# Nanobody design against nitrogen regulatory protein P-II 2

The target was bacterial nitrogen regulatory protein P-II 2, from a family of signalling proteins that regulate nitrogen metabolism. The site spanned two helical stretches and an adjoining loop.

Target sequence: MQLVTAIIQPFMVDRLTRALRKANVPGYTVIDVEGSVNVADEPVSAMPRVRVDVAVNDARADEVMEIMANTVRTHQKGDGIVYAIPISRFVHIETGKADMKALE

Starting nanobody (VHH, 114 residues): QVQLVESGGGLVQVGGSLRLSCVVSGSSFEFALIGWYRQAPGKRREMVADIYFDNDAKYAGSVKGRFTISRDNAKKTSYLQMNNVKPEDTGVYYCRLEKLPAYWGQGTQVTVSS

The two are predicted to dock like this:
Amino acid sequence: MQLVTAIIQPFMVDRLTRALRKANVPGYTVIDVEGSVNVADEPVSAMPRVRVDVAVNDARADEVMEIMANTVRTHQKGDGIVYAIPISRFVHIETGKADMKALE
Amino acid sequence: QVQLVESGGGLVQVGGSLRLSCVVSGSSFEFALIGWYRQAPGKRREMVADIYFDNDAKYAGSVKGRFTISRDNAKKTSYLQMNNVKPEDTGVYYCRLEKLPAYWGQGTQVTVSS
Repeated sequence: MQLVTAIIQPFMVDRLTRALRKANVPGYTVIDVEGSVNVADEPVSAMPRVRVDVAVNDARADEVMEIMANTVRTHQKGDGIVYAIPISRFVHIETGKADMKALE
Repeated sequence: QVQLVESGGGLVQVGGSLRLSCVVSGSSFEFALIGWYRQAPGKRREMVADIYFDNDAKYAGSVKGRFTISRDNAKKTSYLQMNNVKPEDTGVYYCRLEKLPAYWGQGTQVTVSS
């Protein structure tokens, strides 16, 4: 299992969540944050951003990263970042199951 | 392997119309950001239009109202409809598939003549 995280501009959240639903991603978490992303010699001040977290099986991690990046890309400063980290242990609280097959 | 093949370029009269096509093979297409770029001789390649998976489109200011980008996910194809063409529209037009990394076509020449 991997946790795929995107940190993006707030106005792109609706497009991103529509793409995730269309891709049959079982769920996501949205968190309002503040952040700064330095670009070249012009640091960006701390600004409102949105973090979107998606837990997926390893087989889908690259696909989900590409969907999230492409959906929000404008080729301008402040587009954000996407990254993936391994989940060492996962439990679906409702079912007690330890993988995403229970949600598929 | 991923391939992008542009077609539909050629000679067009000022004020005329032309439709470019980009056929994508060897890659998923549905969620990709698709772009059209152009390069005039001695100039940098510049963005012309982008289209998102939901058919939302972004245009360079110089082509707004004259060009329309579209996509057909079933055919893995993007179209660029060029209307009311001007001499400054002359150049090689490239299709771009935004992946990690991005892919480019070989380009198709558009020449606007009076």

On the target, one helix supplied R15, R18, A19, K22 and A23, the other supplied E66, I67, N70 and T71, and the loop held R73 and H75. Numbering is sequential along each chain and follows no antibody scheme. None of these binders was made or assayed, so all structures and binding effects are predictions. At each step, a script mutated the baseline, meaning the best design so far. All mutations were in the binder.

Step 1. F31L and L33I changed CDR1, where F31 lay against target A19, K22, A23 and I67, and L33 against target R73. The baseline was predicted to remain the better binder. L31 lost target A23, although I33 added N70 and further contacts appeared elsewhere. Leucine may have filled the space between the helices less well than the ring.

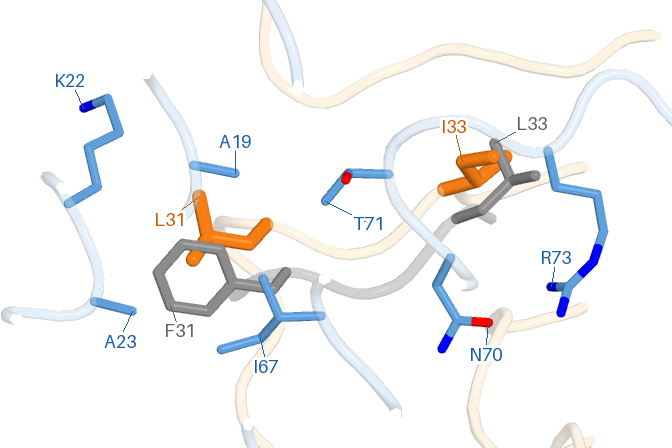
F31L and L33I, with old side chains gray, new ones orange and target residues, including A19, A23, I67 and R73, blue. Here and below, any dashes link polar atoms that lie close in one sampled model; the description keeps to bonds found in a majority of the models.

Step 2. E30Q neutralized a residue salt-bridged to target K22. Y52N, in CDR2, replaced a ring that rested on target R15 and T71 and hydrogen-bonded to the R73 backbone. Introduced into the baseline, the pair produced a loss in predicted binding. Neither new residue held a lasting contact, and the binder shifted, drawing F31 away from target A19 and K22. One or both original residues probably helped set its orientation.

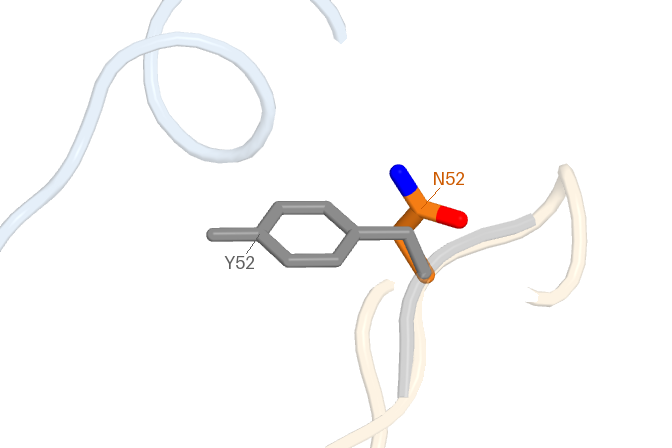
Y52N, with the old binder overlaid on the new pose and no target residue near enough to draw.

Step 3. F31V shrank the side chain lying between the target helices, and D56H replaced an aspartate paired with target R15. It seemed that these mutations left predicted affinity much lower. The binder could not be placed reliably, so new contacts were unknown. Lost nonpolar bulk and lost negative charge were both plausible causes.

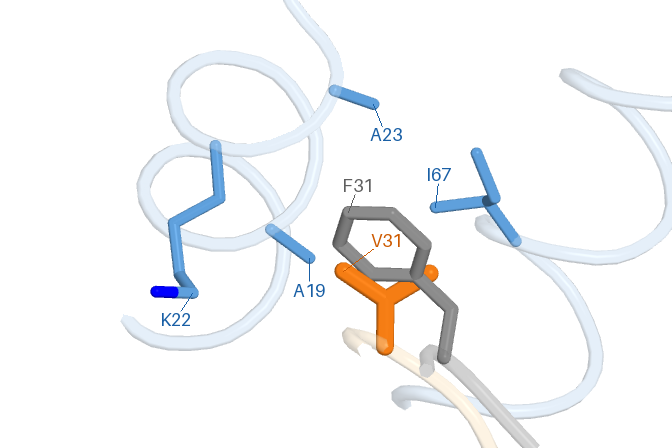
F31V beside target A19, K22, A23 and I67.

Step 4. F31Y added a hydroxyl to the ring facing target A19 and A23, while L33N put an amide where leucine met target R73. Relative to the baseline, they made the nanobody a far poorer predicted binder. No dependable pose emerged. Both introduced polar groups, which may have been costly to bury against nonpolar atoms.

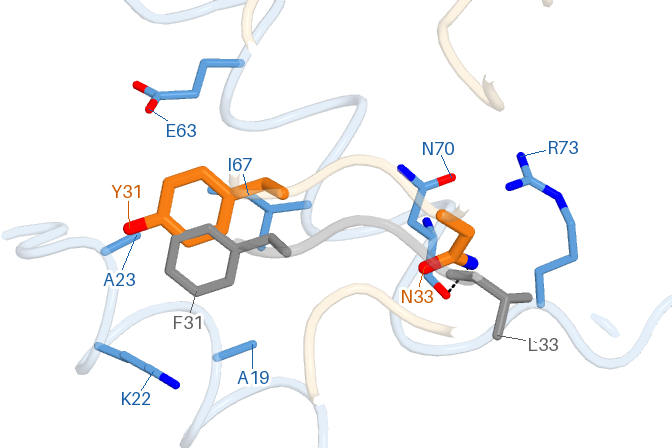
F31Y and L33N near target A19, A23, I67, N70 and R73.

Step 5. F31I replaced the ring on target A19, K22, A23 and I67, and D50E lengthened an acid that only grazed target H75. Following these mutations, the modelled complex showed impaired binding. I31 lost target A19. E50 hydrogen-bonded to target H75, but binder E98 stopped doing so, suggesting that one bond had merely been traded for another while packing suffered.

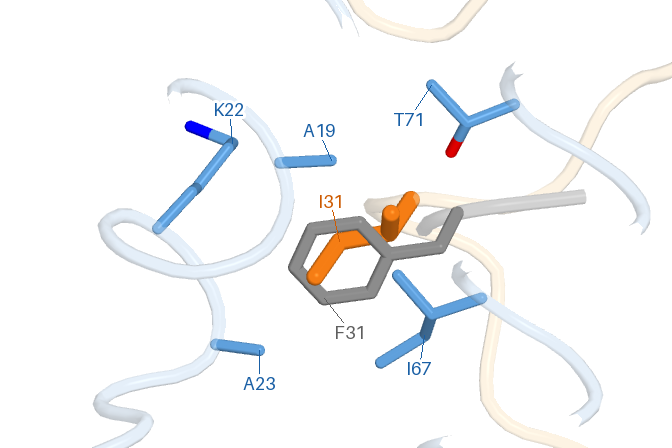
F31I beside target A19, K22, A23, I67 and T71.

Step 6. I34T changed a CDR1 residue with no stable target contact. E98D shortened a CDR3 acid that formed a salt bridge with target R73, a hydrogen bond to H75 and a backbone hydrogen bond to N70. For this pair, the affinity prediction read up. D98 kept the same interactions and T34 gained none, so the contacts did not explain the result. A shorter acid might lose less freedom on binding, but neither mutation was tried alone. Both were carried into the new baseline.

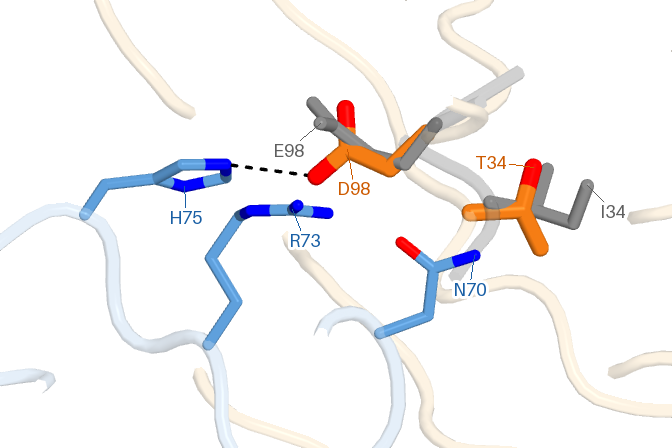
E98D and I34T with target N70, R73 and H75.

Step 7. L33T replaced the leucine against target R73, and D54E extended a CDR2 acid bridging target R15 and R18. The baseline was predicted to stay the better binder by a wide margin. T33 only brushed target R15, and E54 switched to K22, which lost its salt bridge with binder E30. Binder Y52 traded its bond to the target R73 backbone for one to T71. The longer acid may have disrupted the charge pairing.

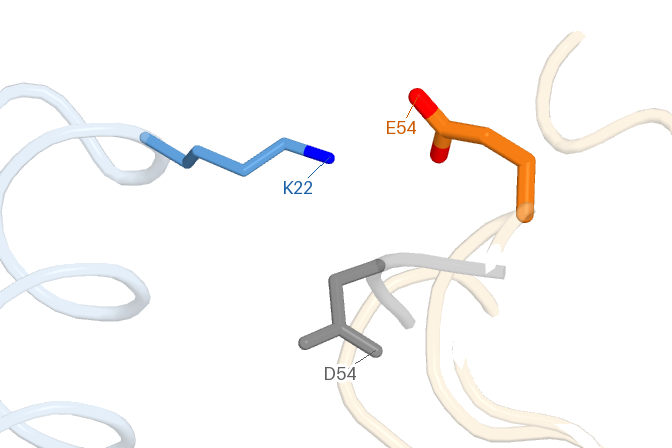
D54E and target K22, with the old binder overlaid on the new pose.

Step 8. Y52L removed the tyrosine bonded to the target R73 backbone, and D98L removed the acid engaging target R73 and H75. In the baseline, these mutations produced a large loss in computed binding. The pose was uncertain. Leucine side chains cannot form hydrogen bonds or salt bridges, which probably loosened the hold on the target loop.

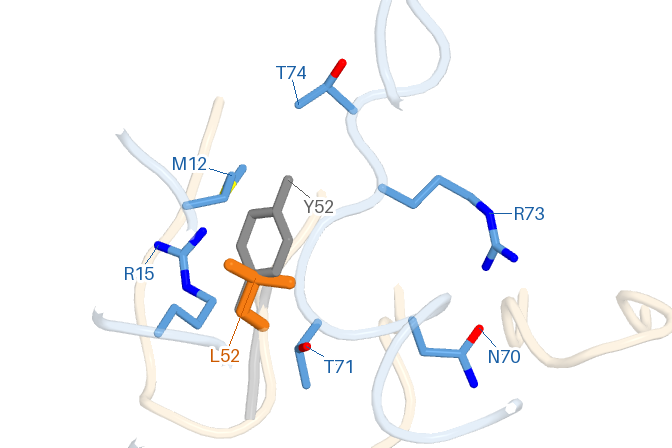
Y52L overlaid on the earlier pose, near target M12, R15, T71 and R73.

Step 9. F31S and Y52L replaced the rings resting between the target helices and on target R15 and T71, respectively. They appeared to leave predicted affinity far lower. No trustworthy placement was found, perhaps because small, polar serine and nonaromatic leucine offered too little packing surface.

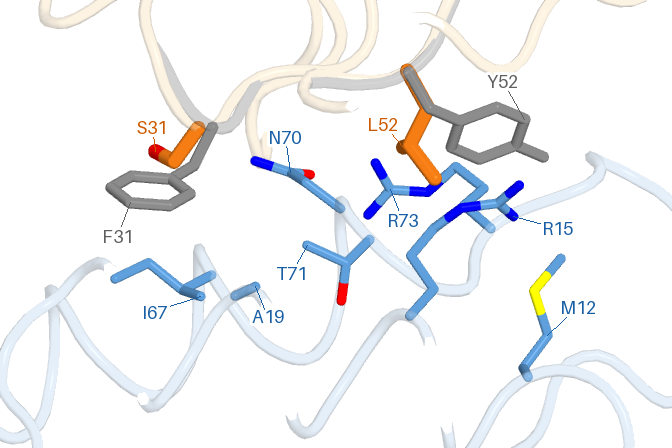
F31S and Y52L overlaid on the earlier pose, near target R15, A19, I67 and T71.

Step 10. D54Y and D56I replaced aspartates that both paired with target R15, with D54 also reaching target R18. Compared with the baseline, the variant was a much poorer predicted binder. Its contacts could not be assigned. Bulky neutral residues presumably left these arginines without their charge partners.

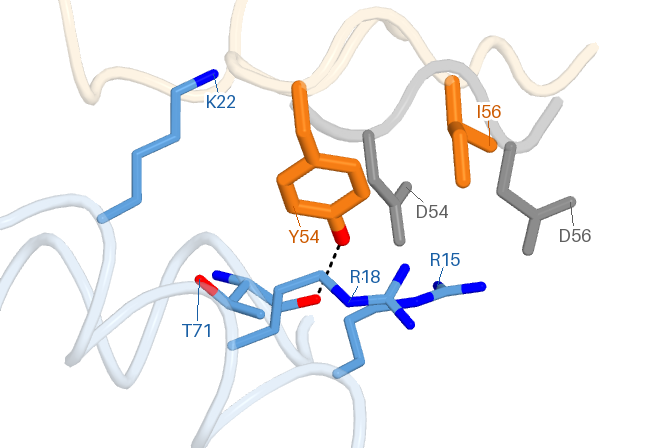
D54Y and D56I with target R15, R18, K22 and T71.

Step 11. D98E restored the longer acid at target N70, R73 and H75, while K99S removed a lysine salt-bridged to target E66. Afterwards, the complex showed weaker predicted binding. E98 retained the polar interactions, but S99 only skimmed target E66 and N70. The missing salt bridge was a likely cost, though the longer acid may have contributed.

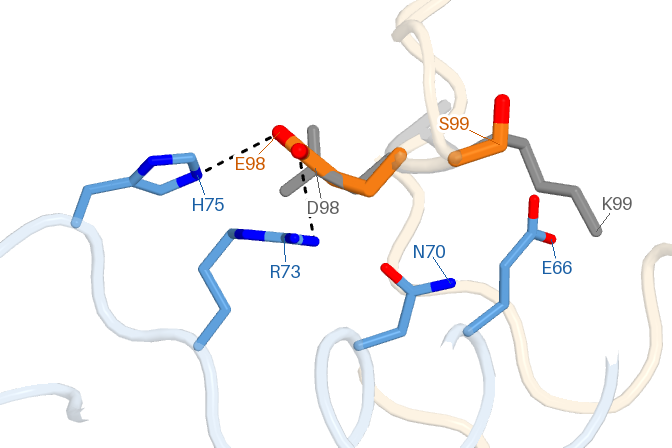
D98E and K99S with target E66, N70, R73 and H75.

Step 12. L33Y enlarged the residue against target R73, and Y52R replaced the tyrosine contacting target R15, T71 and R73. Computed affinity was flagged as sharply down. The complex had no well-defined geometry. An arginine between target arginines may have been repelled, and Y33 may have crowded the loop.

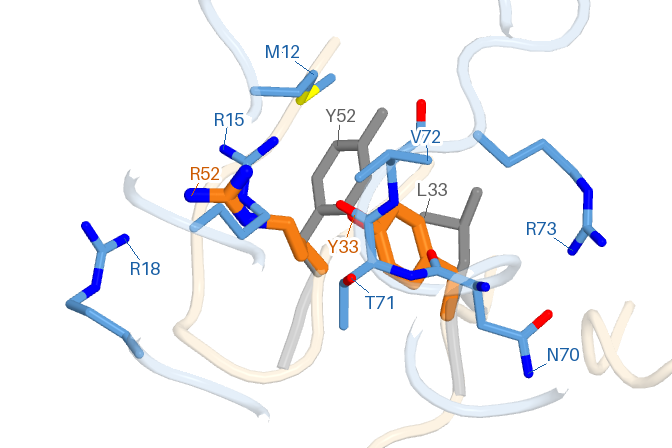
Y52R and L33Y overlaid on the earlier pose, near target R15, N70, T71 and R73.

Step 13. F31R put a charge where the ring met target A19, K22, A23 and I67, and L100W enlarged a CDR3 residue lying on target E66. With these in place, the baseline was expected to be much the better binder. No convincing pose resulted. Arginine probably suited neither the nonpolar patch nor target K22, while tryptophan's share was unclear.

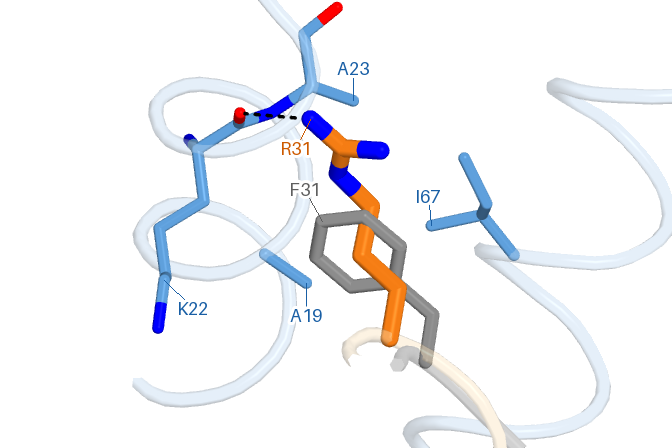
F31R beside target A19, K22, A23 and I67.

Step 14. F31V trimmed the side chain spanning the target helices, and D56Y replaced an acid paired with target R15. Added to the baseline, they produced a steep drop in predicted binding. New contacts could not be established. As in step 3, reduced packing came with a lost charge, so the cause could have been either or both.

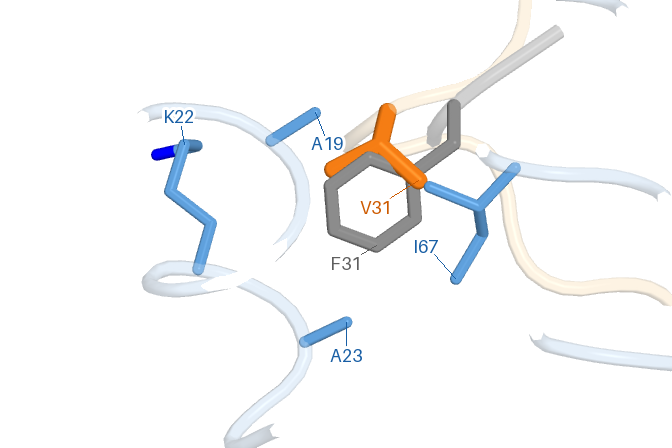
F31V with target A19, K22, A23 and I67.

Step 15. A32L enlarged a CDR1 alanine that scarcely reached target N70, and P101R replaced a CDR3 proline with no persistent target contact. The pair seemed to leave predicted affinity higher. L32 settled against target N70, binder L33 and K99 gained backbone hydrogen bonds to that residue, and binder R96 met target H75. Leucine may have filled a gap. R101 made no lasting contact, but removing proline could have let CDR3 adjust. Both mutations joined the baseline.

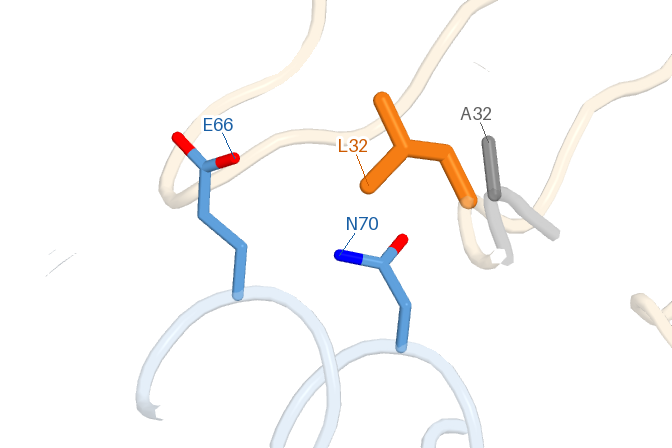
A32L beside target E66 and N70.

Step 16. F31R replaced the ring between the target helices, and L32F enlarged the leucine on target N70. Against the new baseline, they made the nanobody a far weaker predicted binder. Its position was unresolved. Burying a charge was again a plausible cost, possibly compounded by crowding from F32.

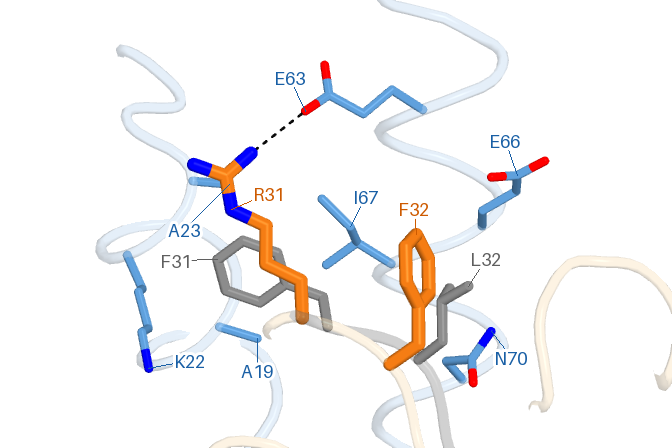
F31R and L32F near target A19, K22, A23, I67 and N70.

Step 17. F53L replaced a CDR2 ring spread over target R15, R18, A19, K22 and T71, and D54I removed the acid bridging target R15 and R18. Following these mutations, modelled binding was severely impaired. No reliable arrangement was obtained. The pair likely sacrificed both packing along the basic side chains and pairing with their charged tips.

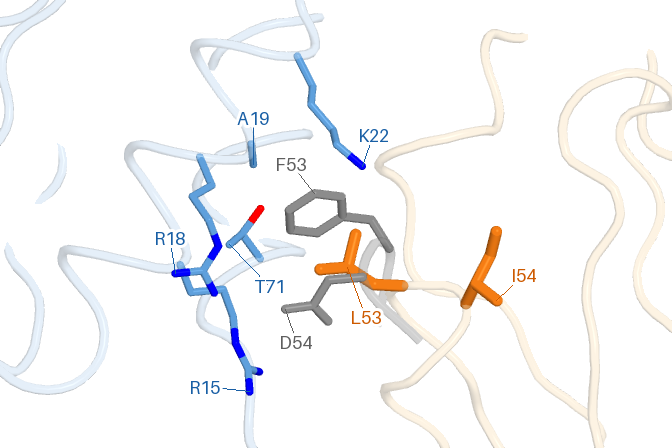
F53L and D54I with target R15, R18, A19, K22 and T71.

Step 18. F31Y added a hydroxyl to the ring by target A19 and A23. L33P replaced a leucine that lay on target N70 and R73 and made a backbone hydrogen bond to N70. The affinity prediction came back far down. The binding mode was unclear. Proline lacks a backbone NH and may have distorted CDR1, while the hydroxyl may have fitted poorly.

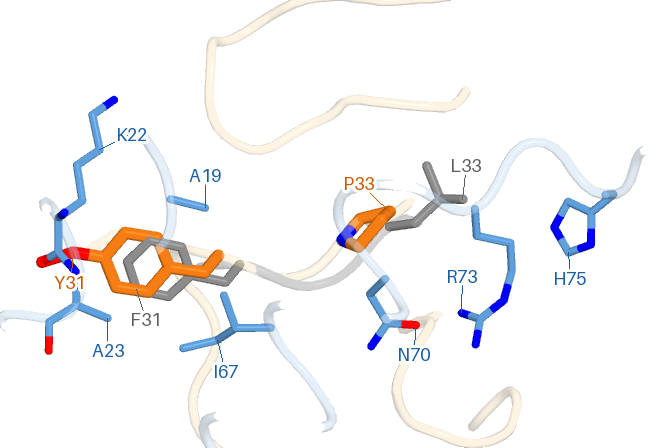
F31Y and L33P near target A19, A23, I67, N70 and R73.

Step 19. L32Y placed a ring where leucine met target N70, and D98E lengthened the acid engaging target N70, R73 and H75. The baseline was predicted to remain by far the better binder. The variant could not be positioned with confidence. Since E98 had allowed a defined pose earlier, crowding by Y32 was a reasonable suspicion, although it was not isolated.

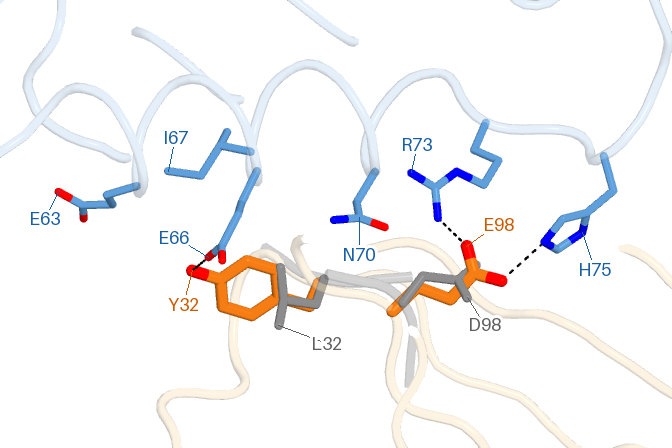
D98E and L32Y near target E66, I67, N70, R73 and H75.

The best design came from step 15 and carried A32L, I34T, E98D and P101R. It had a confidently modelled interface and was predicted to bind far better than the starting nanobody.

Final sequence: QVQLVESGGGLVQVGGSLRLSCVVSGSSFEFLLTGWYRQAPGKRREMVADIYFDNDAKYAGSVKGRFTISRDNAKKTSYLQMNNVKPEDTGVYYCRLDKLRAYWGQGTQVTVSS

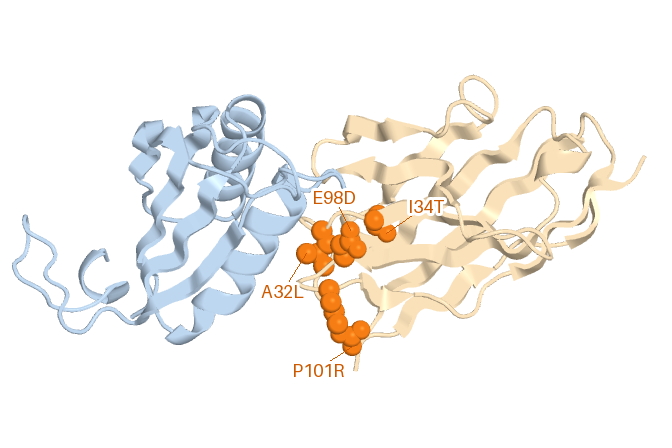
The final complex, with the target pale blue, the binder pale orange and side chains that differ from the start as orange spheres.

The predictions favored a binder with aromatic packing flanked by matched charges, although paired mutations made each single-position preference an inference. Binder F31 covered the nonpolar patch at target A19, A23 and I67, binder F53 lay along the basic helix, and binder Y52 combined packing with a hydrogen bond to the target loop. Acids at binder positions 30, 54 and 56 met target K22, R18 and R15, while binder K99 paired with target E66. The best design also used a short acid at 98 for target R73 and H75, and leucines at 32, 33 and 100 against target N70, R73, M65 and E66.

The predictions disfavored smaller, polar or charged replacements for binder F31, loss of the rings at 52 and 53, and removal of the interface charges. They also argued against a longer acid at 54, aromatic residues at 32, and polar residues or proline at 33. Predicted binding improved when the aromatic core and salt bridges were kept and the fit around them was adjusted.